# Reshaping a minibinder against a Planctomycetales monooxygenase

The binder covers a patch where helices of the target lie beside its strands, mixing hydrophobic side chains with charges of both signs. The target is an antibiotic biosynthesis monooxygenase from Planctomycetales, and the binder has 80 residues.

Target sequence: MSAPTCAVHVVFVVKPESVGPFHEAVVLQAKNSLEKEPWCVQFDVCTSPDDPTRFMLYETYDDRAAFDKHRETQHLADFNATITDWVVSRDVTIWDIAPAS

Starting design: QPPRYYSYAAIRPDMTGEEILEEVLAPALDDFEAGRLSDSYLYLLEMAIQGKLVKDGETEALEEFRRRLAESRERRRRRQ

A model of the two together, with the target as the first chain:
């Protein structure tokens, strides 16, 4: 089992009326990644207790090349199309995971 | 300088796939290959462009989008 070396942190803010459908879509995207991408190790969908319009995704991949494969999947493209009109803002950062000591 | 969230606004609803490729993607890839744009920010733009192209049924533009991204990332990787 490979330990992941790439992490991706995403924050979405969505329109208030889109919270329900966005939640359903992003959970499906998480499931698709975990089931269809052997190189996707973790995909957490997090909600904010303080603001229901905010979602955080924490994703880990075997390495940067694995994340590049994720970027090319059709299910990600479909997710991005589905959510296009629901999103107010998104922020994305890509990280290296420090080895466990 | 804050990330230009208006980059999403730069993708206007009436833009064709070809306009998106030339007016949004191409300059972003130039900046990315020059080291002026982070891969995190490029991915942010990818998600927005991809969503628009798929939603609009711009199949040819989506194929070209994927090709240009793959080539640009490969060129950047080779120069490390």
């Amino acid at each position: 089992m490979s330990a992941p070396t790439c992490a991706v942190h995403v924050v979405f803010v969505v329109k208030p009326e889109s919270v329900g459908p966005f939640h359903e879509a992003v959970v499906l995207q998480a499931k698709n990644s975990l089931e269809k991408e052997p190189w996707c190790v973790q995909f957490d969908v997090c909600t904010s207790p303080d603001d229901p319009t905010r979602f955080m995704l924490y994703e880990t991949y075997d390495d940067r090349a694995a994340f590049d494969k994720h970027r090319e999947t059709q299910h990600l493209a479909d997710f991005n199309a589905t959510i296009t009109d629901w999103v107010v803002s998104r922020d994305v950062t890509i990280w290296d995971i420090a080895p466990a000591s | 300088q804050p990330p230009r969230y208006y980059s999403y606004a730069a993708i206007r609803p009436d833009m064709t796939g070809e306009e998106i490729l030339e007016e949004v993607l191409a300059p972003a890839l130039d900046d990315f290959e020059a080291g002026r744009l982070s891969d995190s920010y490029l991915y942010l733009l990818e998600m927005a462009i991809q969503g628009k192209l798929v939603k609009d049924g711009e199949t040819e533009a989506l194929e070209e989008f994927r090709r240009r991204l793959a080539e640009s990332r490969e060129r950047r990787r080779r120069r490390q």

However plausible, the structures and binding effects described here are computed, not measured. Each design modifies the best design so far, and swaps carry forward only where stated.

## p.Arg66Lys

Can lysine stand in for Arg66 in the binder's third helix?

Prediction: Computed binding goes down sharply. Arginine hydrogen-bonds to target Gln74, whereas the lysine design has no reliable placement. Since both are positive, arginine's reach or hydrogen-bonding geometry probably matters.

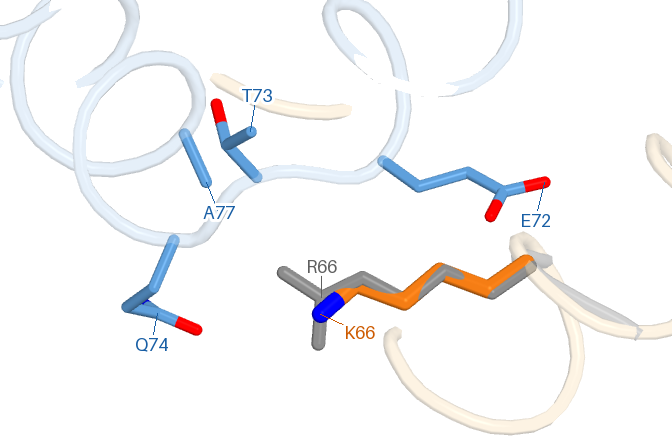
p.Arg66Lys overlaid on the earlier pose near target Gln74, with the old side chain gray, the new orange and target residues blue. Each close-up shows one of several predicted models, with close polar atoms joined by dashes; the text follows the consensus of the predictions, so the two can differ.

## p.Tyr8Phe + p.Asp39Asn

What if the binder's loop residue Tyr8 becomes phenylalanine and its second-helix Asp39 becomes asparagine?

Prediction: The calculation strongly disfavors the pair. Tyr8 hydrogen-bonds to target Arg90, and Asp39 forms salt bridges with target Arg64 and Arg71. Without the hydroxyl and the charge, no convincing complex emerges; either loss could be responsible.

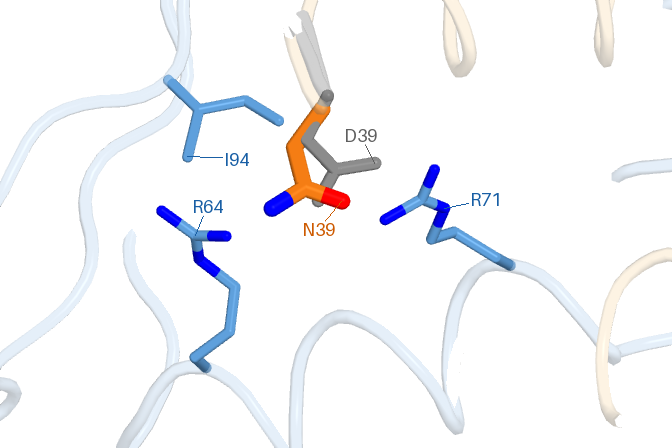
p.Asp39Asn overlaid on the earlier pose, near target Arg64 and Arg71.

## p.Ala48Pro

How does proline fare in place of Ala48 in the binder's second helix?

Prediction: It is predicted to improve binding, and carries forward. Both residues only graze target Arg90, so contacts do not explain the gain from a residue that usually strains helices.

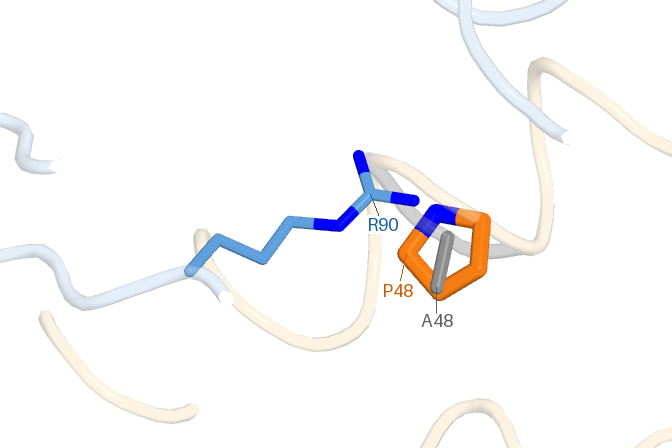
p.Ala48Pro beside target Arg90.

## p.Gly51Met

What happens when the binder's Gly51, further along that helix, becomes methionine?

Prediction: This swap is predicted to impair binding severely. Glycine lightly brushes target Asn80, Ala81 and Thr84; with methionine, the binder's placement becomes uncertain. A long side chain may not fit against this target helix.

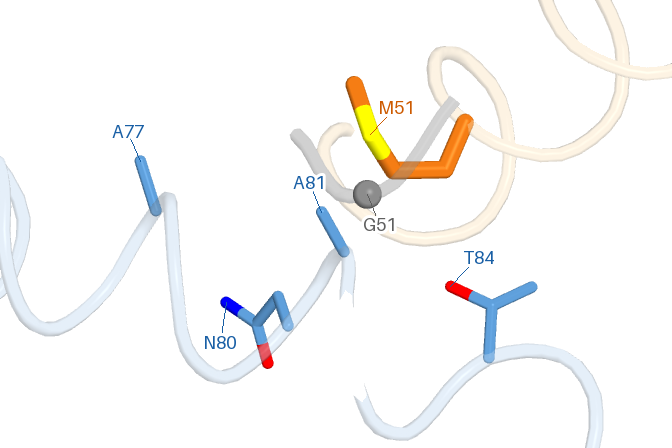
p.Gly51Met near target Asn80, Ala81 and Thr84.

## p.Gly51Ala

And if the binder's Gly51 becomes alanine instead?

Prediction: Computed binding again goes down steeply. No dependable pose remains, suggesting that even a methyl group crowds the target helix around Ala81.

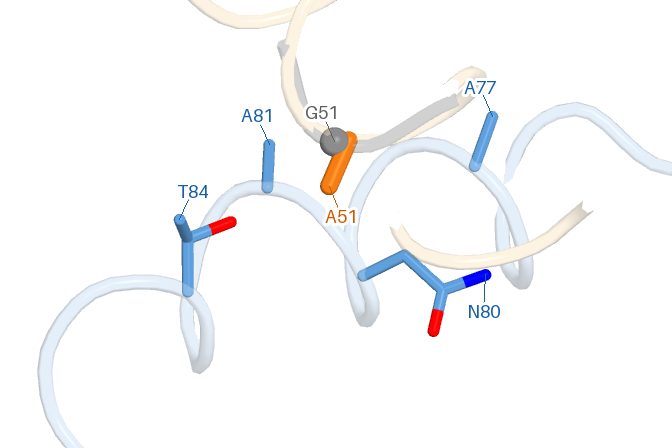
p.Gly51Ala overlaid on the earlier pose, near target Asn80, Ala81 and Thr84.

## p.Tyr8Asp

What does aspartate do in place of Tyr8 in the binder's loop?

Prediction: It is predicted to boost binding, and is kept. In the best design so far, tyrosine only skims target Val88 and Arg90. Aspartate forms a salt bridge with Arg90, and binder Pro48 now rests against that arginine too. Charge pairing plausibly explains the gain.

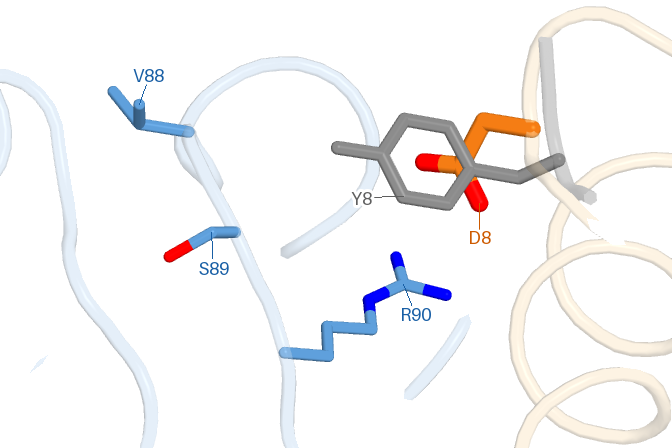
p.Tyr8Asp beside target Val88 and Arg90.

## p.Leu62Asn

What follows when Leu62, in the binder's third helix, becomes polar asparagine?

Prediction: The calculation disfavors it. Leucine makes glancing contact with target Gln74 and Ala77, while asparagine has no lasting partner. Binder Tyr43, Glu46 and Met47 also lose contact with target Leu76, Arg71 and Asn80, respectively, so leucine may help position the second helix.

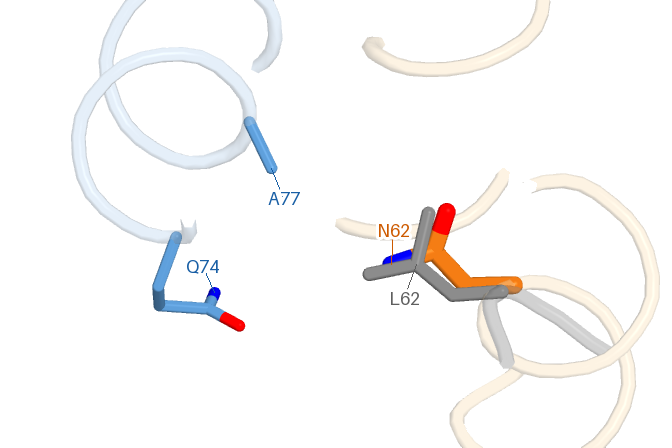
p.Leu62Asn near target Gln74 and Ala77.

## p.Ser40Phe

How about phenylalanine for Ser40 in the binder's second helix?

Prediction: It is predicted to diminish binding greatly. Serine hydrogen-bonds to the backbone of target Ile94, and the phenylalanine design finds no credible docking position. The ring is probably too large so near the strand.

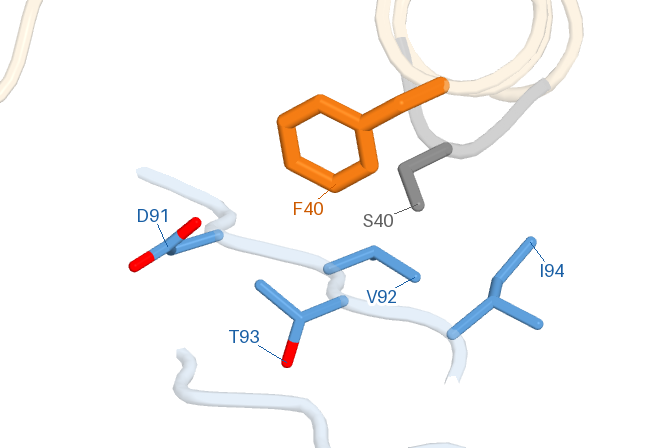
p.Ser40Phe beside target Val92, Thr93 and Ile94.

## p.Asp30Glu + p.Arg73Ala

What if the binder takes glutamate for first-helix Asp30 and alanine for third-helix Arg73?

Prediction: Computed binding goes up, and both swaps are retained. Neither residue at position 30 steadily engages the target. Alanine gives up salt bridges to target Asp68 and Glu72 but still touches Asp68, and removes a positive charge near target Arg71. Binder Leu62 and Arg66 gain packing against target Ala77 and Gln74, although binder Arg76 approaches the like-charged target Arg64. Reduced repulsion at Arg71 may help, but neither swap is tested alone.

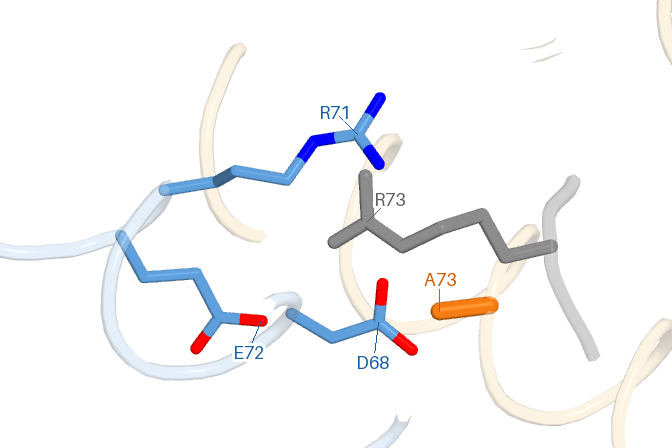
p.Arg73Ala near target Asp68, Arg71 and Glu72.

## p.Tyr43Val

What does valine do in place of Tyr43 in the binder's second helix?

Prediction: It is heavily disfavored by the calculation. Tyrosine lies against target Phe67, Arg71, Leu76 and Val92. Valine keeps Phe67 and Arg71 and adds Ile94, but misses the others, and binder Asp39 loses its bridge to Arg71. Valine seems too short to span helix and strand as the ring does.

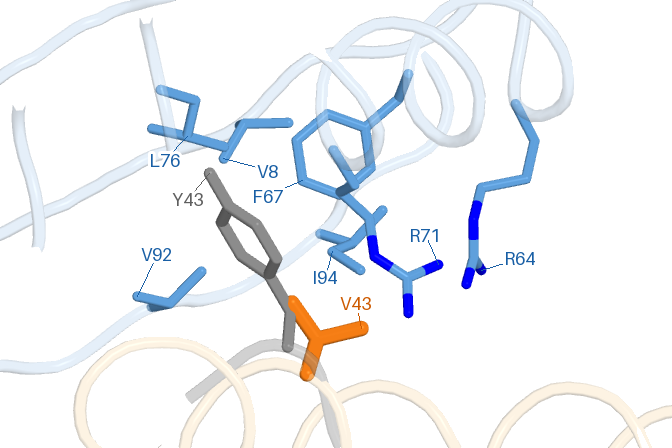
p.Tyr43Val among target Phe67, Arg71, Leu76, Val92 and Ile94.

## p.Tyr43Ser

What about serine, which also carries a hydroxyl, for the binder's Tyr43?

Prediction: Serine is predicted to impair binding drastically. With the ring gone, the binder cannot be placed with confidence. Alongside valine, this suggests a need for broad hydrophobic contact that a hydroxyl cannot supply.

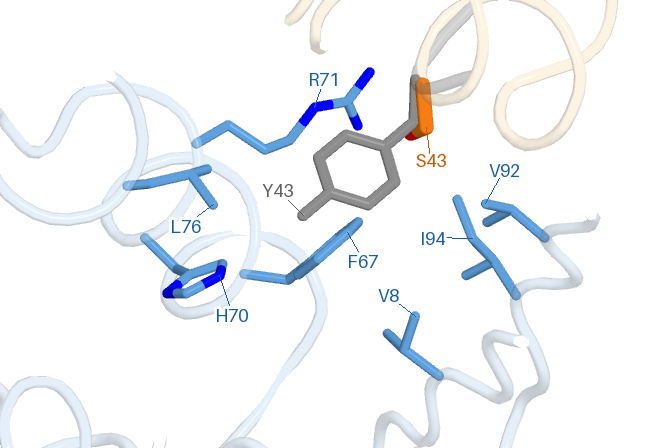
p.Tyr43Ser overlaid on the earlier pose, near target Phe67, Leu76 and Val92.

## p.Met47Trp

One helical turn along, what if the binder's Met47 becomes tryptophan?

Prediction: Computed binding goes down. Methionine nestles among target Phe12, Asn80, Arg90 and Val92, whereas tryptophan retains only Asn80 and Arg90. Its rigid bulk may fit poorly where a flexible chain can adapt.

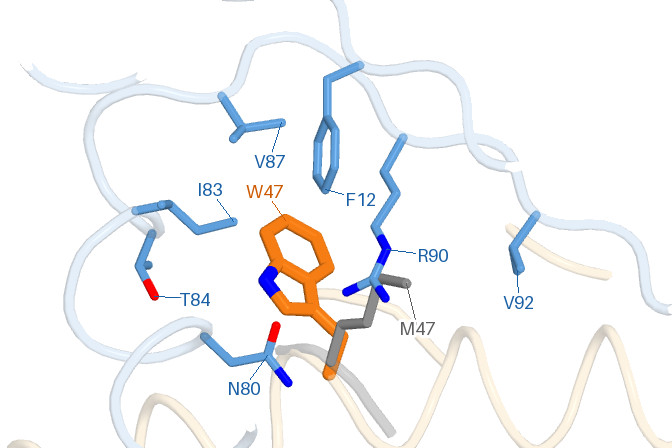
p.Met47Trp near target Phe12, Asn80, Arg90 and Val92.

## p.Arg66Gln + p.Arg77Leu

How does the binder fare with glutamine for Arg66 and leucine for Arg77, both in its third helix?

Prediction: The pair is predicted to diminish binding. Gln66 keeps the hydrogen bond to target Glu72's backbone but loses Gln74. Leu77 trades a salt bridge with target Asp68 for contact with Ala65. Either lost polar interaction could matter.

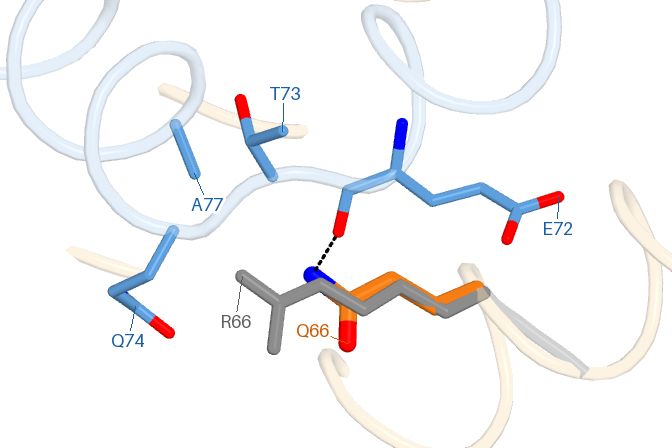
p.Arg66Gln beside target Glu72 and Gln74.

## p.Arg66Trp + p.Ala70Tyr

What if that binder helix takes tryptophan for Arg66 and tyrosine for Ala70?

Prediction: The calculation strongly disfavors this design. Trp66 loses the hydrogen bonds to target Glu72 and Gln74 and scarcely reaches Arg71. Tyr70 hydrogen-bonds to Glu72, which alanine only brushes, but binder Asp39 loses target Arg71 and Ile94. The rings may shift the binder, though their effects cannot be separated.

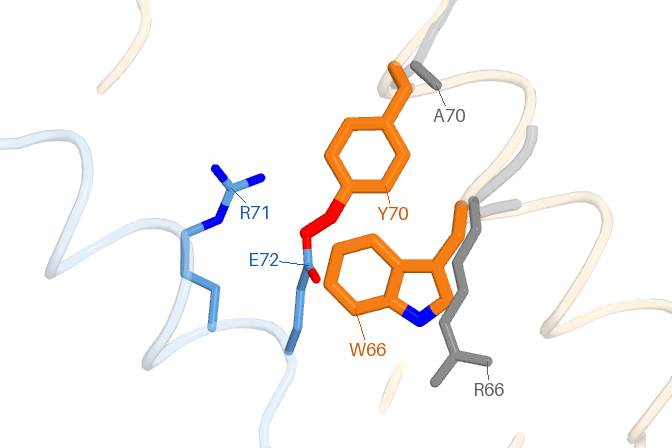
p.Arg66Trp + p.Ala70Tyr near target Arg71 and Glu72, with the old binder overlaid on the new pose.

## p.Asp8Glu + p.Leu44Asp

What comes of glutamate for Asp8 in the binder's loop, with aspartate for its second-helix Leu44?

Prediction: Computed binding goes down markedly. Glu8 preserves the salt bridge to target Arg90. Leu44 covers target Arg90 and Val92; aspartate loses Arg90 and, despite hydrogen-bonding to Val92's backbone, sits near the negative target Asp91. Repulsion there is a plausible cause, though not isolated.

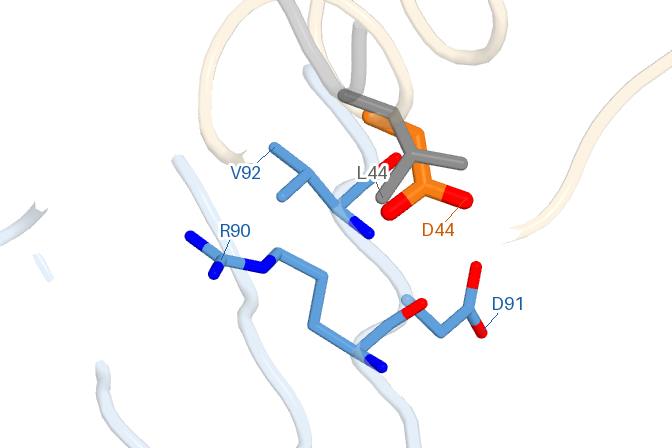
p.Leu44Asp beside target Arg90, Asp91 and Val92.

## p.Ser40Ala + p.Met47Ala

What if Ser40 and Met47 in the binder's second helix both become alanine?

Prediction: Computed binding is essentially unchanged, and the swaps are not kept. Ala40 loses the backbone hydrogen bond but touches target Val92 and Ile94, while Ala47 retains only target Asn80. Either the lost contacts are dispensable or the swaps offset each other.

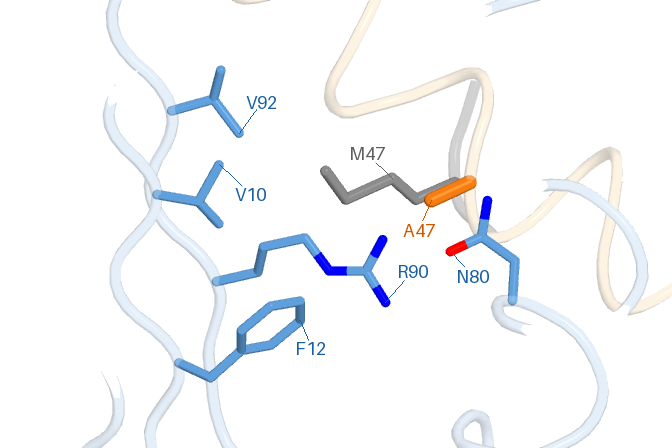
p.Met47Ala near target Phe12, Asn80 and Val92.

## p.Ser40Asp

How does aspartate compare with the binder's Ser40?

Prediction: Computed binding holds about level, so serine stays. Aspartate keeps the hydrogen bond to target Ile94's backbone and leans on Thr93 instead of Ile94. Compactness seems more important here than charge.

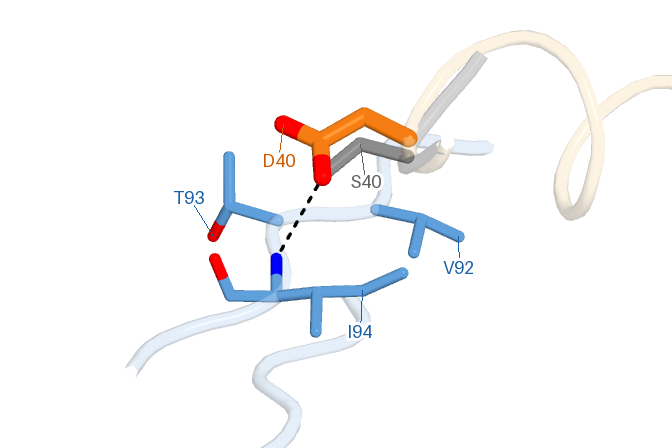
p.Ser40Asp beside target Thr93 and Ile94.

## What this target wants

The best design overall carries p.Tyr8Asp + p.Asp30Glu + p.Ala48Pro + p.Arg73Ala. Its interface is confidently modelled, and its predicted binding is far better than the starting design's.

Final design: QPPRYYSDAAIRPDMTGEEILEEVLAPALEDFEAGRLSDSYLYLLEMPIQGKLVKDGETEALEEFRRRLAESAERRRRRQ

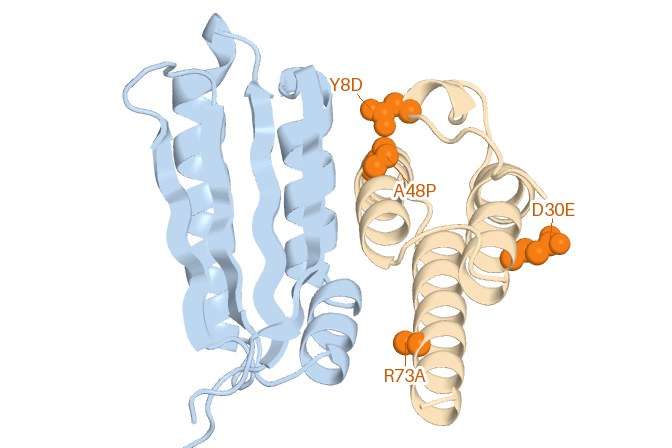
The final complex, with the target pale blue, the binder pale orange and side chains that differ from the start as orange spheres.

The predictions favor an interface built on the binder's second helix, with a large aromatic at 43 spanning target helix and strand, and glycine at 51. Around these, they favor aspartate at binder position 8 facing target Arg90, arginine at 66 reaching target Glu72 and Gln74, leucine at 62 and, for unclear reasons, proline at 48. Paired swaps more tentatively support an acid at 39, a hydrophobic residue at 44 and alanine at 73.

Binder positions 40 and 47 appear to tolerate compact alternatives. The predictions argue against bulky rings at either, shrinking Tyr43, adding a side chain at 51 and, less certainly, placing a negative charge beside target Asp91.